# Fitting a minibinder to a ribosome recycling factor domain

A tryptophan on a loop is the landmark of this site on a bacterial ribosome recycling factor domain-containing protein. Facing it is a helical minibinder of 72 residues. Structures and outcomes here all come from computer prediction, and none is measured.

Target: MSEKFASIVQHLQKELASIQVGRVTPAAVEGVSVEAYGTKTPLEQLASITSQGAQALIIQPWDHSITKEVERALRTCGRDFNPVVDGSTIRLPFPPLTEEKRHELAKVVAHKAEEAKVHIRQVREELMHDVKTKKADKLISEDQAFADQKEIQKQVDHFNQTITQLAETKSADIMKI

Starting binder: SYLAEAEALIRELGEPGSPEFDKYVKNPKAFVLMLREIVDKLRAAGLPDLAKRFAEEKMTQQYFARKALLAQ

Predicted structure:
């Protein structure tokens, strides 16, 4: 019973986690492939990567002689990066999301939450039907059927509230950027 | 010779699991600078294909050892 509801919420959690929110971390560039020493190597092995506030990264290659290769990799990795080189230090700015893009993402979050609630309702209908069938077949008493239906509705209310909270938290994170 | 110099540095770097290599797992800057020096000397010795294969192998070894260390 609750496993079906919990699975719906877990799926929503995974879908919302795939929506990137505004604070930039080193993870954004750690896997960028850099041609160095004749081989392709993840950037995280070749440089110190630190945050500069919420919207930029500072990349400092351990070996200053490969700074140009690191810059080239960032420019050509298909991520629309615009690195700025100052000596052996690379600053990678990430412009903030536009208000239009933030609203677009918030709409996606709301849509996914509504899809999850539709799925909760479908499972509710399935479980209520099962209880009604068991009562009609006299496999459970009228009192037990009433108790089971009440418990099903309690679970529905709990998981719908959880879905609402997940969506509100994610939307707030998106709008903070 | 450049080859003899590279061989000495390779011994100093050590093999995966050795105390020498573990030192470089904990110090990625030292590892990268050591690797560059070894690669430069192998190239100067006329062995660019060996330099490339060595770099690929050691970067892979360091990556997995580093990830295992940071997961602790």
């Amino acid at each position: 019973m609750s496993e079906k509801f919990a699975s719906i919420v877990q799926h929503l959690q995974k879908e919302l986690a795939s929506i990137q929110v505004g604070r930039v971390t080193p993870a954004a560039v750690e896997g960028v492939s850099v041609e160095a020493y004749g081989t392709k190597t993840p950037l995280e092995q070749l440089a110190s990567i630190t945050s500069q506030g919420a919207q930029a990264l500072i990349i400092q290659p351990w070996d200053h002689s490969i700074t140009k290769e690191v810059e080239r990799a960032l420019r050509t990795c298909g991520r629309d990066f615009n690195p700025v080189v100052d000596g052996s230090t690379i600053r990678l700015p990430f412009p903030p999301l536009t208000e239009e893009k933030r609203h677009e993402l918030a709409k996606v979050v709301a849509h996914k939450a509504e899809e999850a609630k539709v799925h909760i309702r479908q499972v509710r209908e399935e479980l209520m039907h099962d209880v009604k069938t068991k009562k009609a077949d006299k496999l459970i008493s009228e009192d037990q059927a009433f108790a089971d239906q009440k418990e099903i509705q309690k679970q529905v209310d709990h998981f719908n509230q959880t879905i609402t909270q997940l969506a509100e938290t994610k939307s707030a994170d998106i709008m903070k950027i | 010779s450049y080859l003899a110099e590279a061989e000495a540095l390779i011994r100093e770097l050590g093999e995966p699991g050795s105390p020498e290599f573990d030192k470089y797992v904990k110090n990625p800057k030292a590892f990268v600078l050591m690797l560059r020096e070894i690669v430069d000397k192998l190239r100067a010795a006329g062995l660019p294909d060996l330099a490339k294969r060595f770099a690929e192998e050691k970067m892979t070894q360091q990556y997995f050892a580093r990830k295992a260390l940071l997961a602790q």

Every swap is in the binder. Each variant is built on the incumbent, the best design so far, and compared with it.

## The target's loops

Q: Leu33, in binder helix 3, rests on target Asp63. How does L33I alter predicted recognition?

A: It worsens sharply, and the model cannot place the binder reliably. Isoleucine is the same size but branches nearer the backbone, so shape probably matters here.

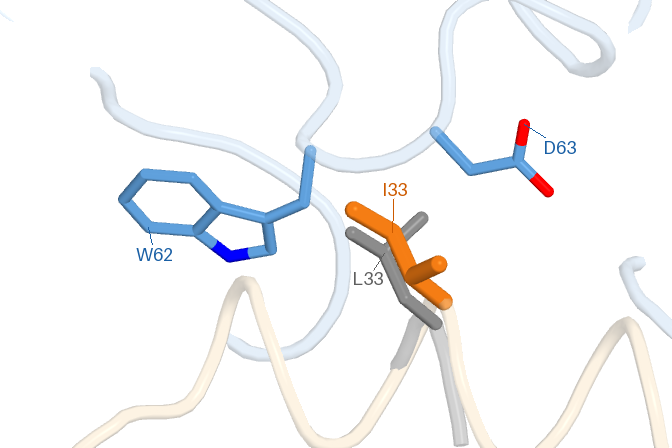
L33I beside target Trp62 and Asp63, with the old side chain gray, the new one orange and target residues blue. The close-ups each come from a single predicted structure, whose polar contacts are dashed; the text counts only contacts that most of the models share.

Q: Glu56, in binder helix 4, lies against target Thr39. Does predicted binding get worse or better with E56L?

A: Much worse, with no dependable pose. A long, polar side chain may suit this threonine's surroundings better than a greasy one.

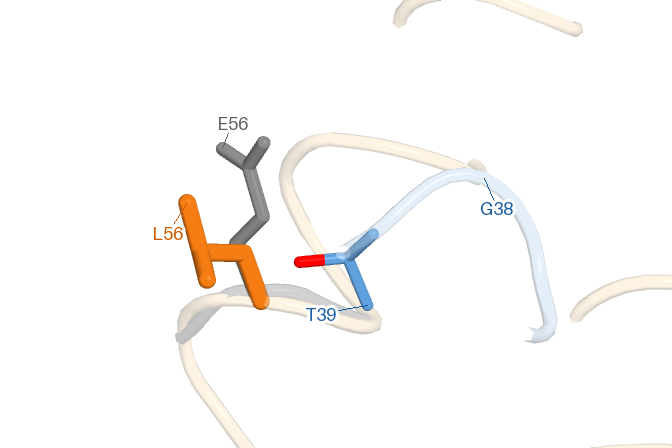
E56L near target Gly38 and Thr39, overlaid on the earlier pose.

Q: Lys52, in binder helix 4, hydrogen-bonds to the backbone of target Gly38. Is K52Q expected to keep, gain or lose binding?

A: It is likely to lose binding, and its placement is uncertain. Glutamine can donate hydrogen bonds but may lack the reach or charge needed.

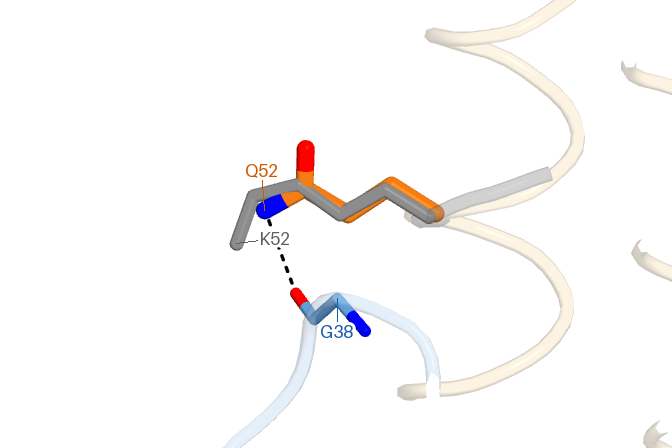
K52Q beside target Gly38.

## The target's helix and aromatic rings

Q: Phe21, in binder helix 2, has no lasting target contact, while Tyr63, in helix 4, leans on target Gln45. What would you expect F21W+Y63R to do to binding strength?

A: Probably strengthen it, and this variant becomes the incumbent. Trp21 also makes no lasting contact. Arg63 lies against target Pro42 and Gln45 and hydrogen-bonds to the latter. Binder Gln62 bonds to Gln45 too, while binder Lys67 loses its salt bridge to target Glu44. The new hydrogen bonds may help, but neither swap is tested alone.

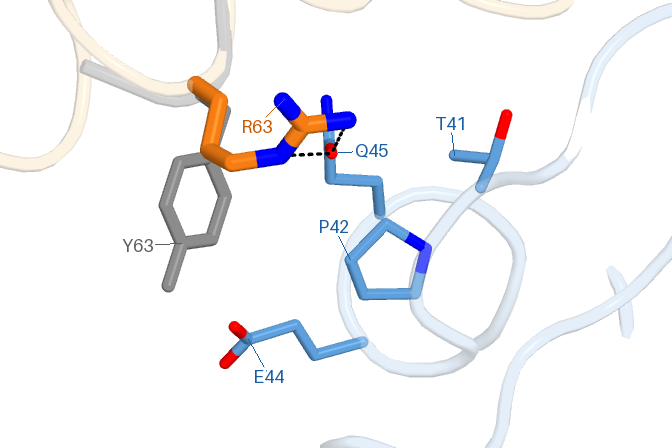
Y63R among target Thr41, Pro42, Glu44 and Gln45.

Q: Val32, in binder helix 3, touches target Tyr37 and Trp62. How does V32I alter predicted recognition?

A: It is essentially unchanged, so the incumbent stays. Ile32 keeps Trp62 but loses Tyr37. Either branched hydrophobic residue appears to serve.

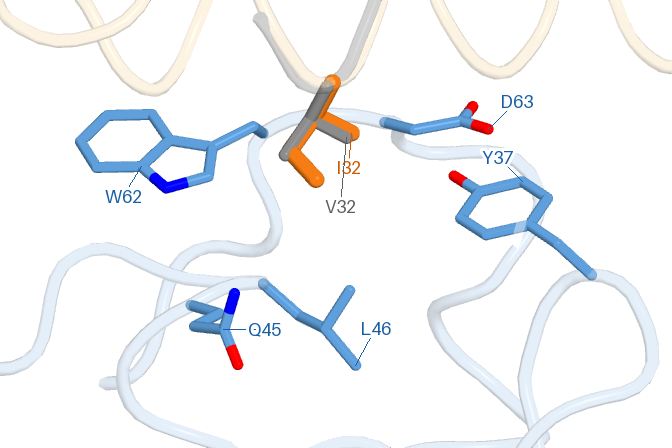
V32I near target Tyr37, Leu46 and Trp62.

Q: Pro28, in binder helix 3, sits against target Trp62. Is binding predicted to get worse or better with P28F?

A: Far worse, and no trustworthy complex emerges. Proline's compact ring often stacks well on tryptophan, and a larger side chain may not fit.

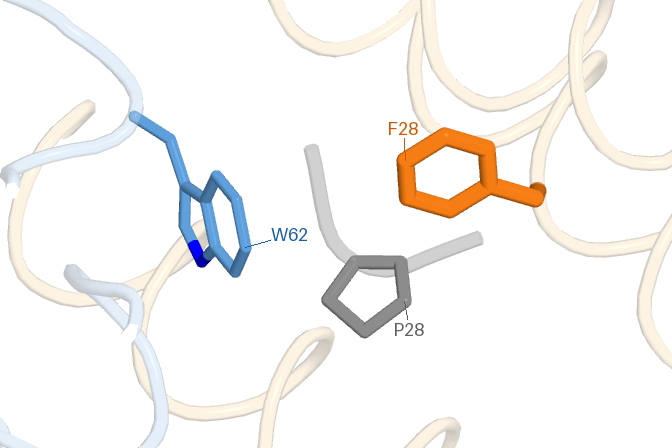
P28F beside target Trp62, overlaid on the earlier pose.

## Binder helices 3 and 4 against the loops

Q: Arg36, in binder helix 3, touches target Tyr37 and Asp63, forming a salt bridge with the aspartate. Should R36K keep, gain or lose predicted binding?

A: It is likely to gain, and it is carried forward. Lys36 touches both residues without the salt bridge. Binder Val32 loses Tyr37, and binder Gln62 loses its bond to target Gln45. These contacts do not explain the gain.

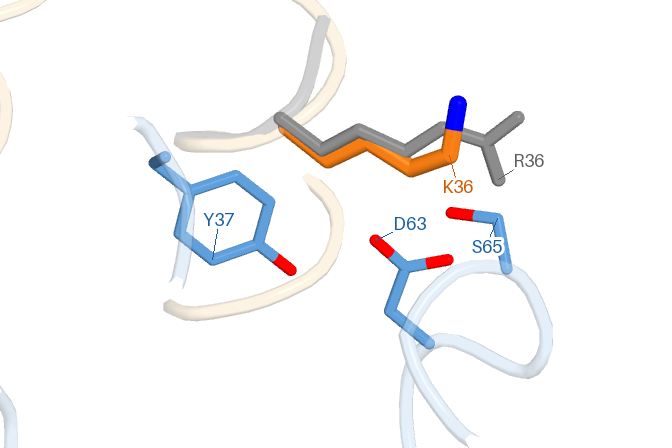
R36K near target Tyr37, Asp63 and Ser65.

Q: Binder Glu56 still meets target Thr39. What would you expect E56A to do to binding, if anything?

A: Probably weaken it. Ala56 only grazes target Tyr37, Gly38 and Thr39, and binder Arg63 loses its hydrogen bond to target Gln45. Together with E56L, this suggests that glutamate's length or polarity is useful.

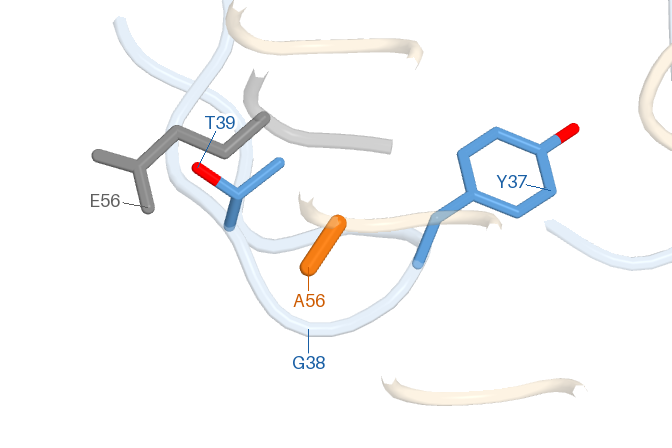
E56A near target Tyr37, Gly38 and Thr39.

Q: Binder Lys36 spans target Tyr37 and Asp63. How does K36N alter predicted recognition?

A: It deteriorates greatly, leaving the binder's position unresolved. Short, neutral asparagine lacks the reach and positive charge that lysine and arginine share, and either could matter near an aspartate.

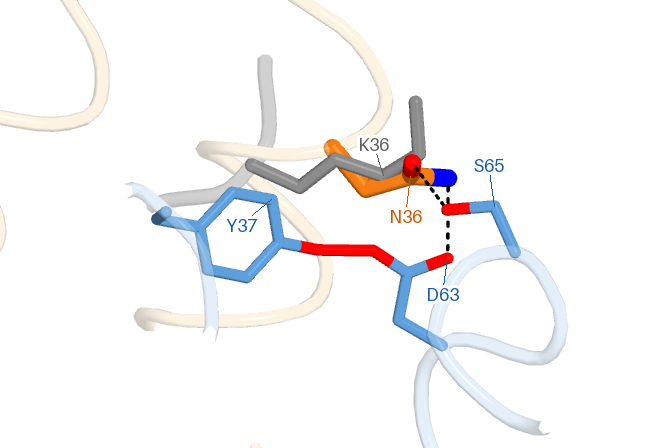
K36N near target Tyr37, Asp63 and Ser65.

Q: Binder Val32 now touches only target Trp62. Does V32N make predicted binding worse or better?

A: Much worse, with no convincing arrangement of the two chains. Since isoleucine is tolerated, the likely problem is a polar amide where the target's ring favors hydrocarbon.

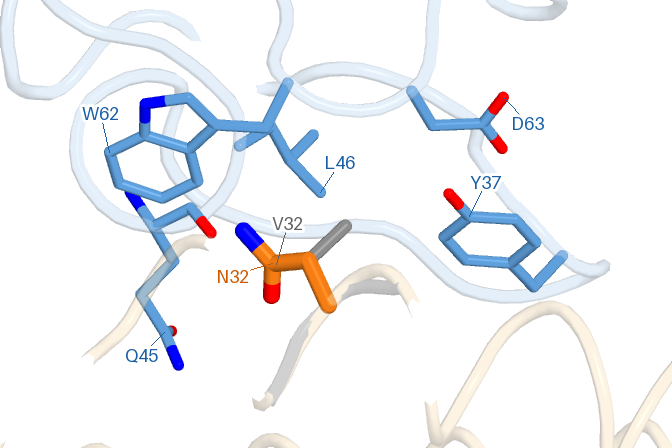
V32N near target Tyr37, Leu46 and Trp62, overlaid on the earlier pose.

Q: Binder Pro28 and its helix 3 neighbor Lys29 both lie on target Trp62. Is P28L+K29R expected to keep, gain or lose binding?

A: It is likely to lose a great deal, and its pose is unreliable. Losing proline could account for this, as with P28F, but the two swaps cannot be separated.

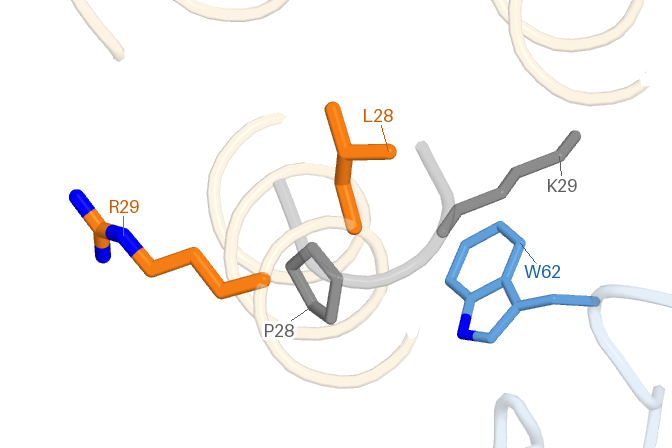
P28L+K29R beside target Trp62.

## Target Tyr37 and its surroundings

Q: Met59, in binder helix 4, contacts target Tyr37, Thr41 and Gln45, and makes a backbone hydrogen bond to Gln45. What would you expect M59N to do to binding strength?

A: Probably weaken it severely. The model finds no clear placement. Asparagine seems too short and polar to cover this patch.

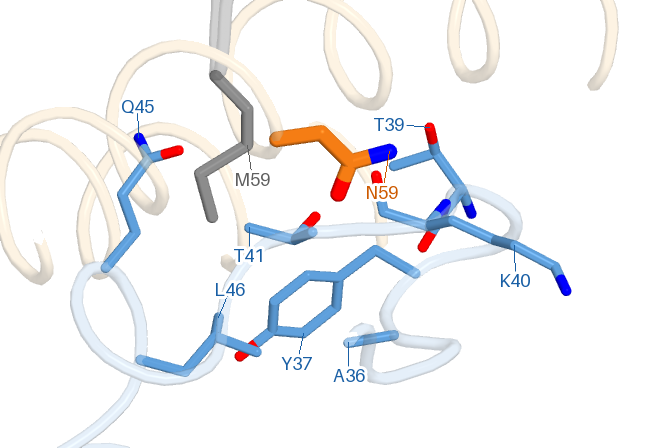
M59N near target Tyr37, Thr41, Gln45 and Leu46, overlaid on the earlier pose.

Q: With binder Met59 still against target Tyr37, Thr41 and Gln45, how does M59F alter predicted recognition?

A: It improves, giving a new incumbent. Phe59 keeps those contacts and the backbone bond, and also reaches target Leu46. Binder Gln62 regains its bond to Gln45. The phenyl ring plausibly fills the space more completely.

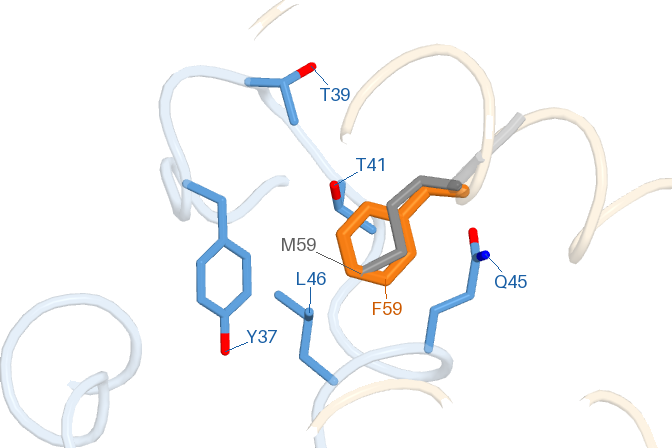
M59F among target Tyr37, Thr41, Gln45 and Leu46.

Q: Binder Lys52 now simply rests against target Gly38. Does predicted binding get worse or better with K52W?

A: Worse, most likely. Trp52 still touches Gly38, but binder Val39 loses contact with target Tyr37. As glutamine also does worse, a long, flexible, charged side chain seems preferred.

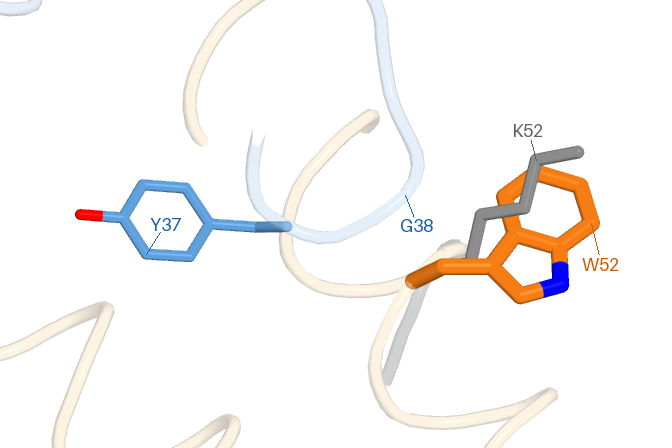
K52W beside target Tyr37 and Gly38.

Q: Binder Leu33 remains against target Asp63. Is L33F expected to keep, gain or lose binding?

A: It is likely to lose heavily, although Phe33 touches both Asp63 and target Trp62. The added contact does not explain this. Given L33I, leucine's particular shape may be what counts.

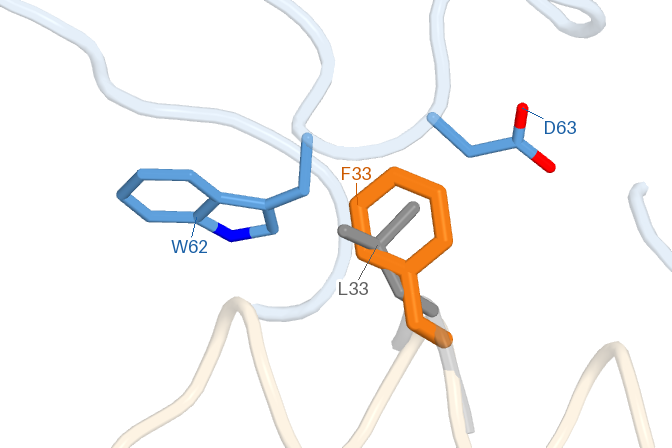
L33F beside target Trp62 and Asp63.

Q: Binder Phe59 covers target Tyr37, Thr41, Gln45 and Leu46, with its backbone bonded to Gln45. What would you expect F59W to do to binding?

A: Probably weaken it drastically, and no credible pose is found. Tryptophan's double ring may overfill a space that accepts methionine and phenylalanine.

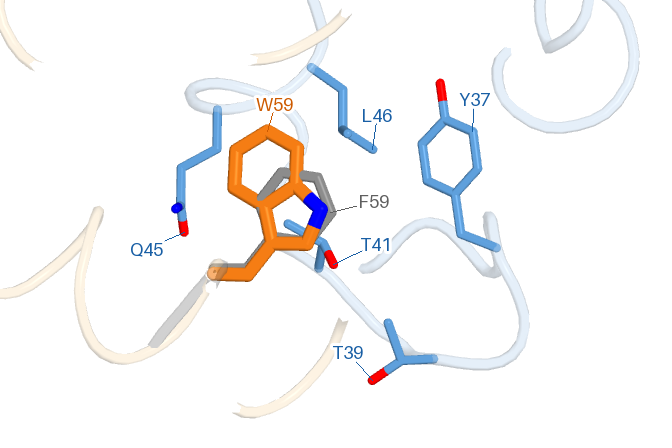
F59W near target Tyr37, Thr41, Gln45 and Leu46, overlaid on the earlier pose.

Q: Tyr2, in binder helix 1, has no consistent target contact, while binder Lys36 touches target Tyr37 and Asp63. How does Y2A+K36Q alter predicted recognition?

A: It worsens greatly, and the binder's placement is in doubt. Removing the charge at position 36 would fit the K36N result, but Y2A could also disturb the fold, so the cause stays open.

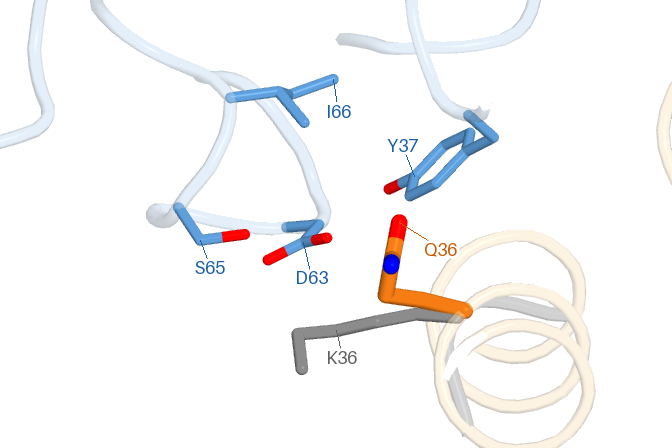
K36Q near target Tyr37, Asp63, Ser65 and Ile66, overlaid on the earlier pose.

## What this target wants

The best design carries F21W+R36K+M59F+Y63R. It is predicted to bind far better than the start, with a confidently modelled interface.

Final binder: SYLAEAEALIRELGEPGSPEWDKYVKNPKAFVLMLKEIVDKLRAAGLPDLAKRFAEEKFTQQRFARKALLAQ

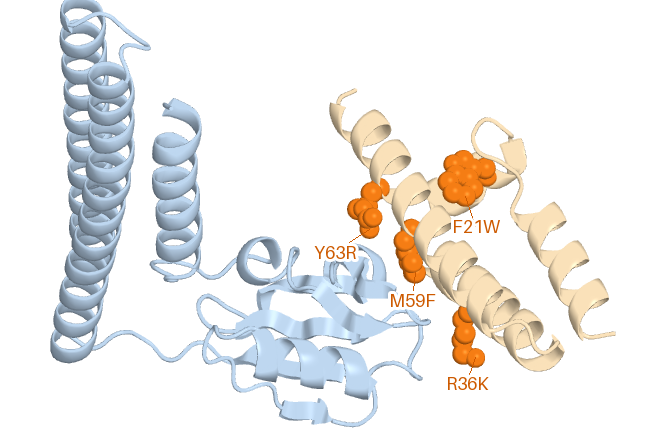
The final complex, with the target pale blue, the binder pale orange and changed side chains as orange spheres.

On binder helix 3, the predictions favor Pro28 and a small branched hydrophobic residue at 32 against target Trp62, which Lys29 also touches. They favor Leu33 against target Asp63, and a long, positive side chain at 36, preferably lysine, across Asp63 and Tyr37. Binder Val39 also meets Tyr37.

On helix 4, they favor Phe59 over target Tyr37, Thr41, Gln45 and Leu46, and Lys52 beside target Gly38. Glu56 is worth keeping, though it is not among the final contacts. Binder Gln62 and Arg63 supply hydrogen bonds to target Gln45, with the caveat that Arg63 arrives together with Trp21.

The predictions argue against bulk at binder position 28, asparagine at 32, 36 or 59, isoleucine or phenylalanine at 33, glutamine or tryptophan at 52, leucine or alanine at 56, and tryptophan at 59. Fit appears to matter more than simply adding contacts.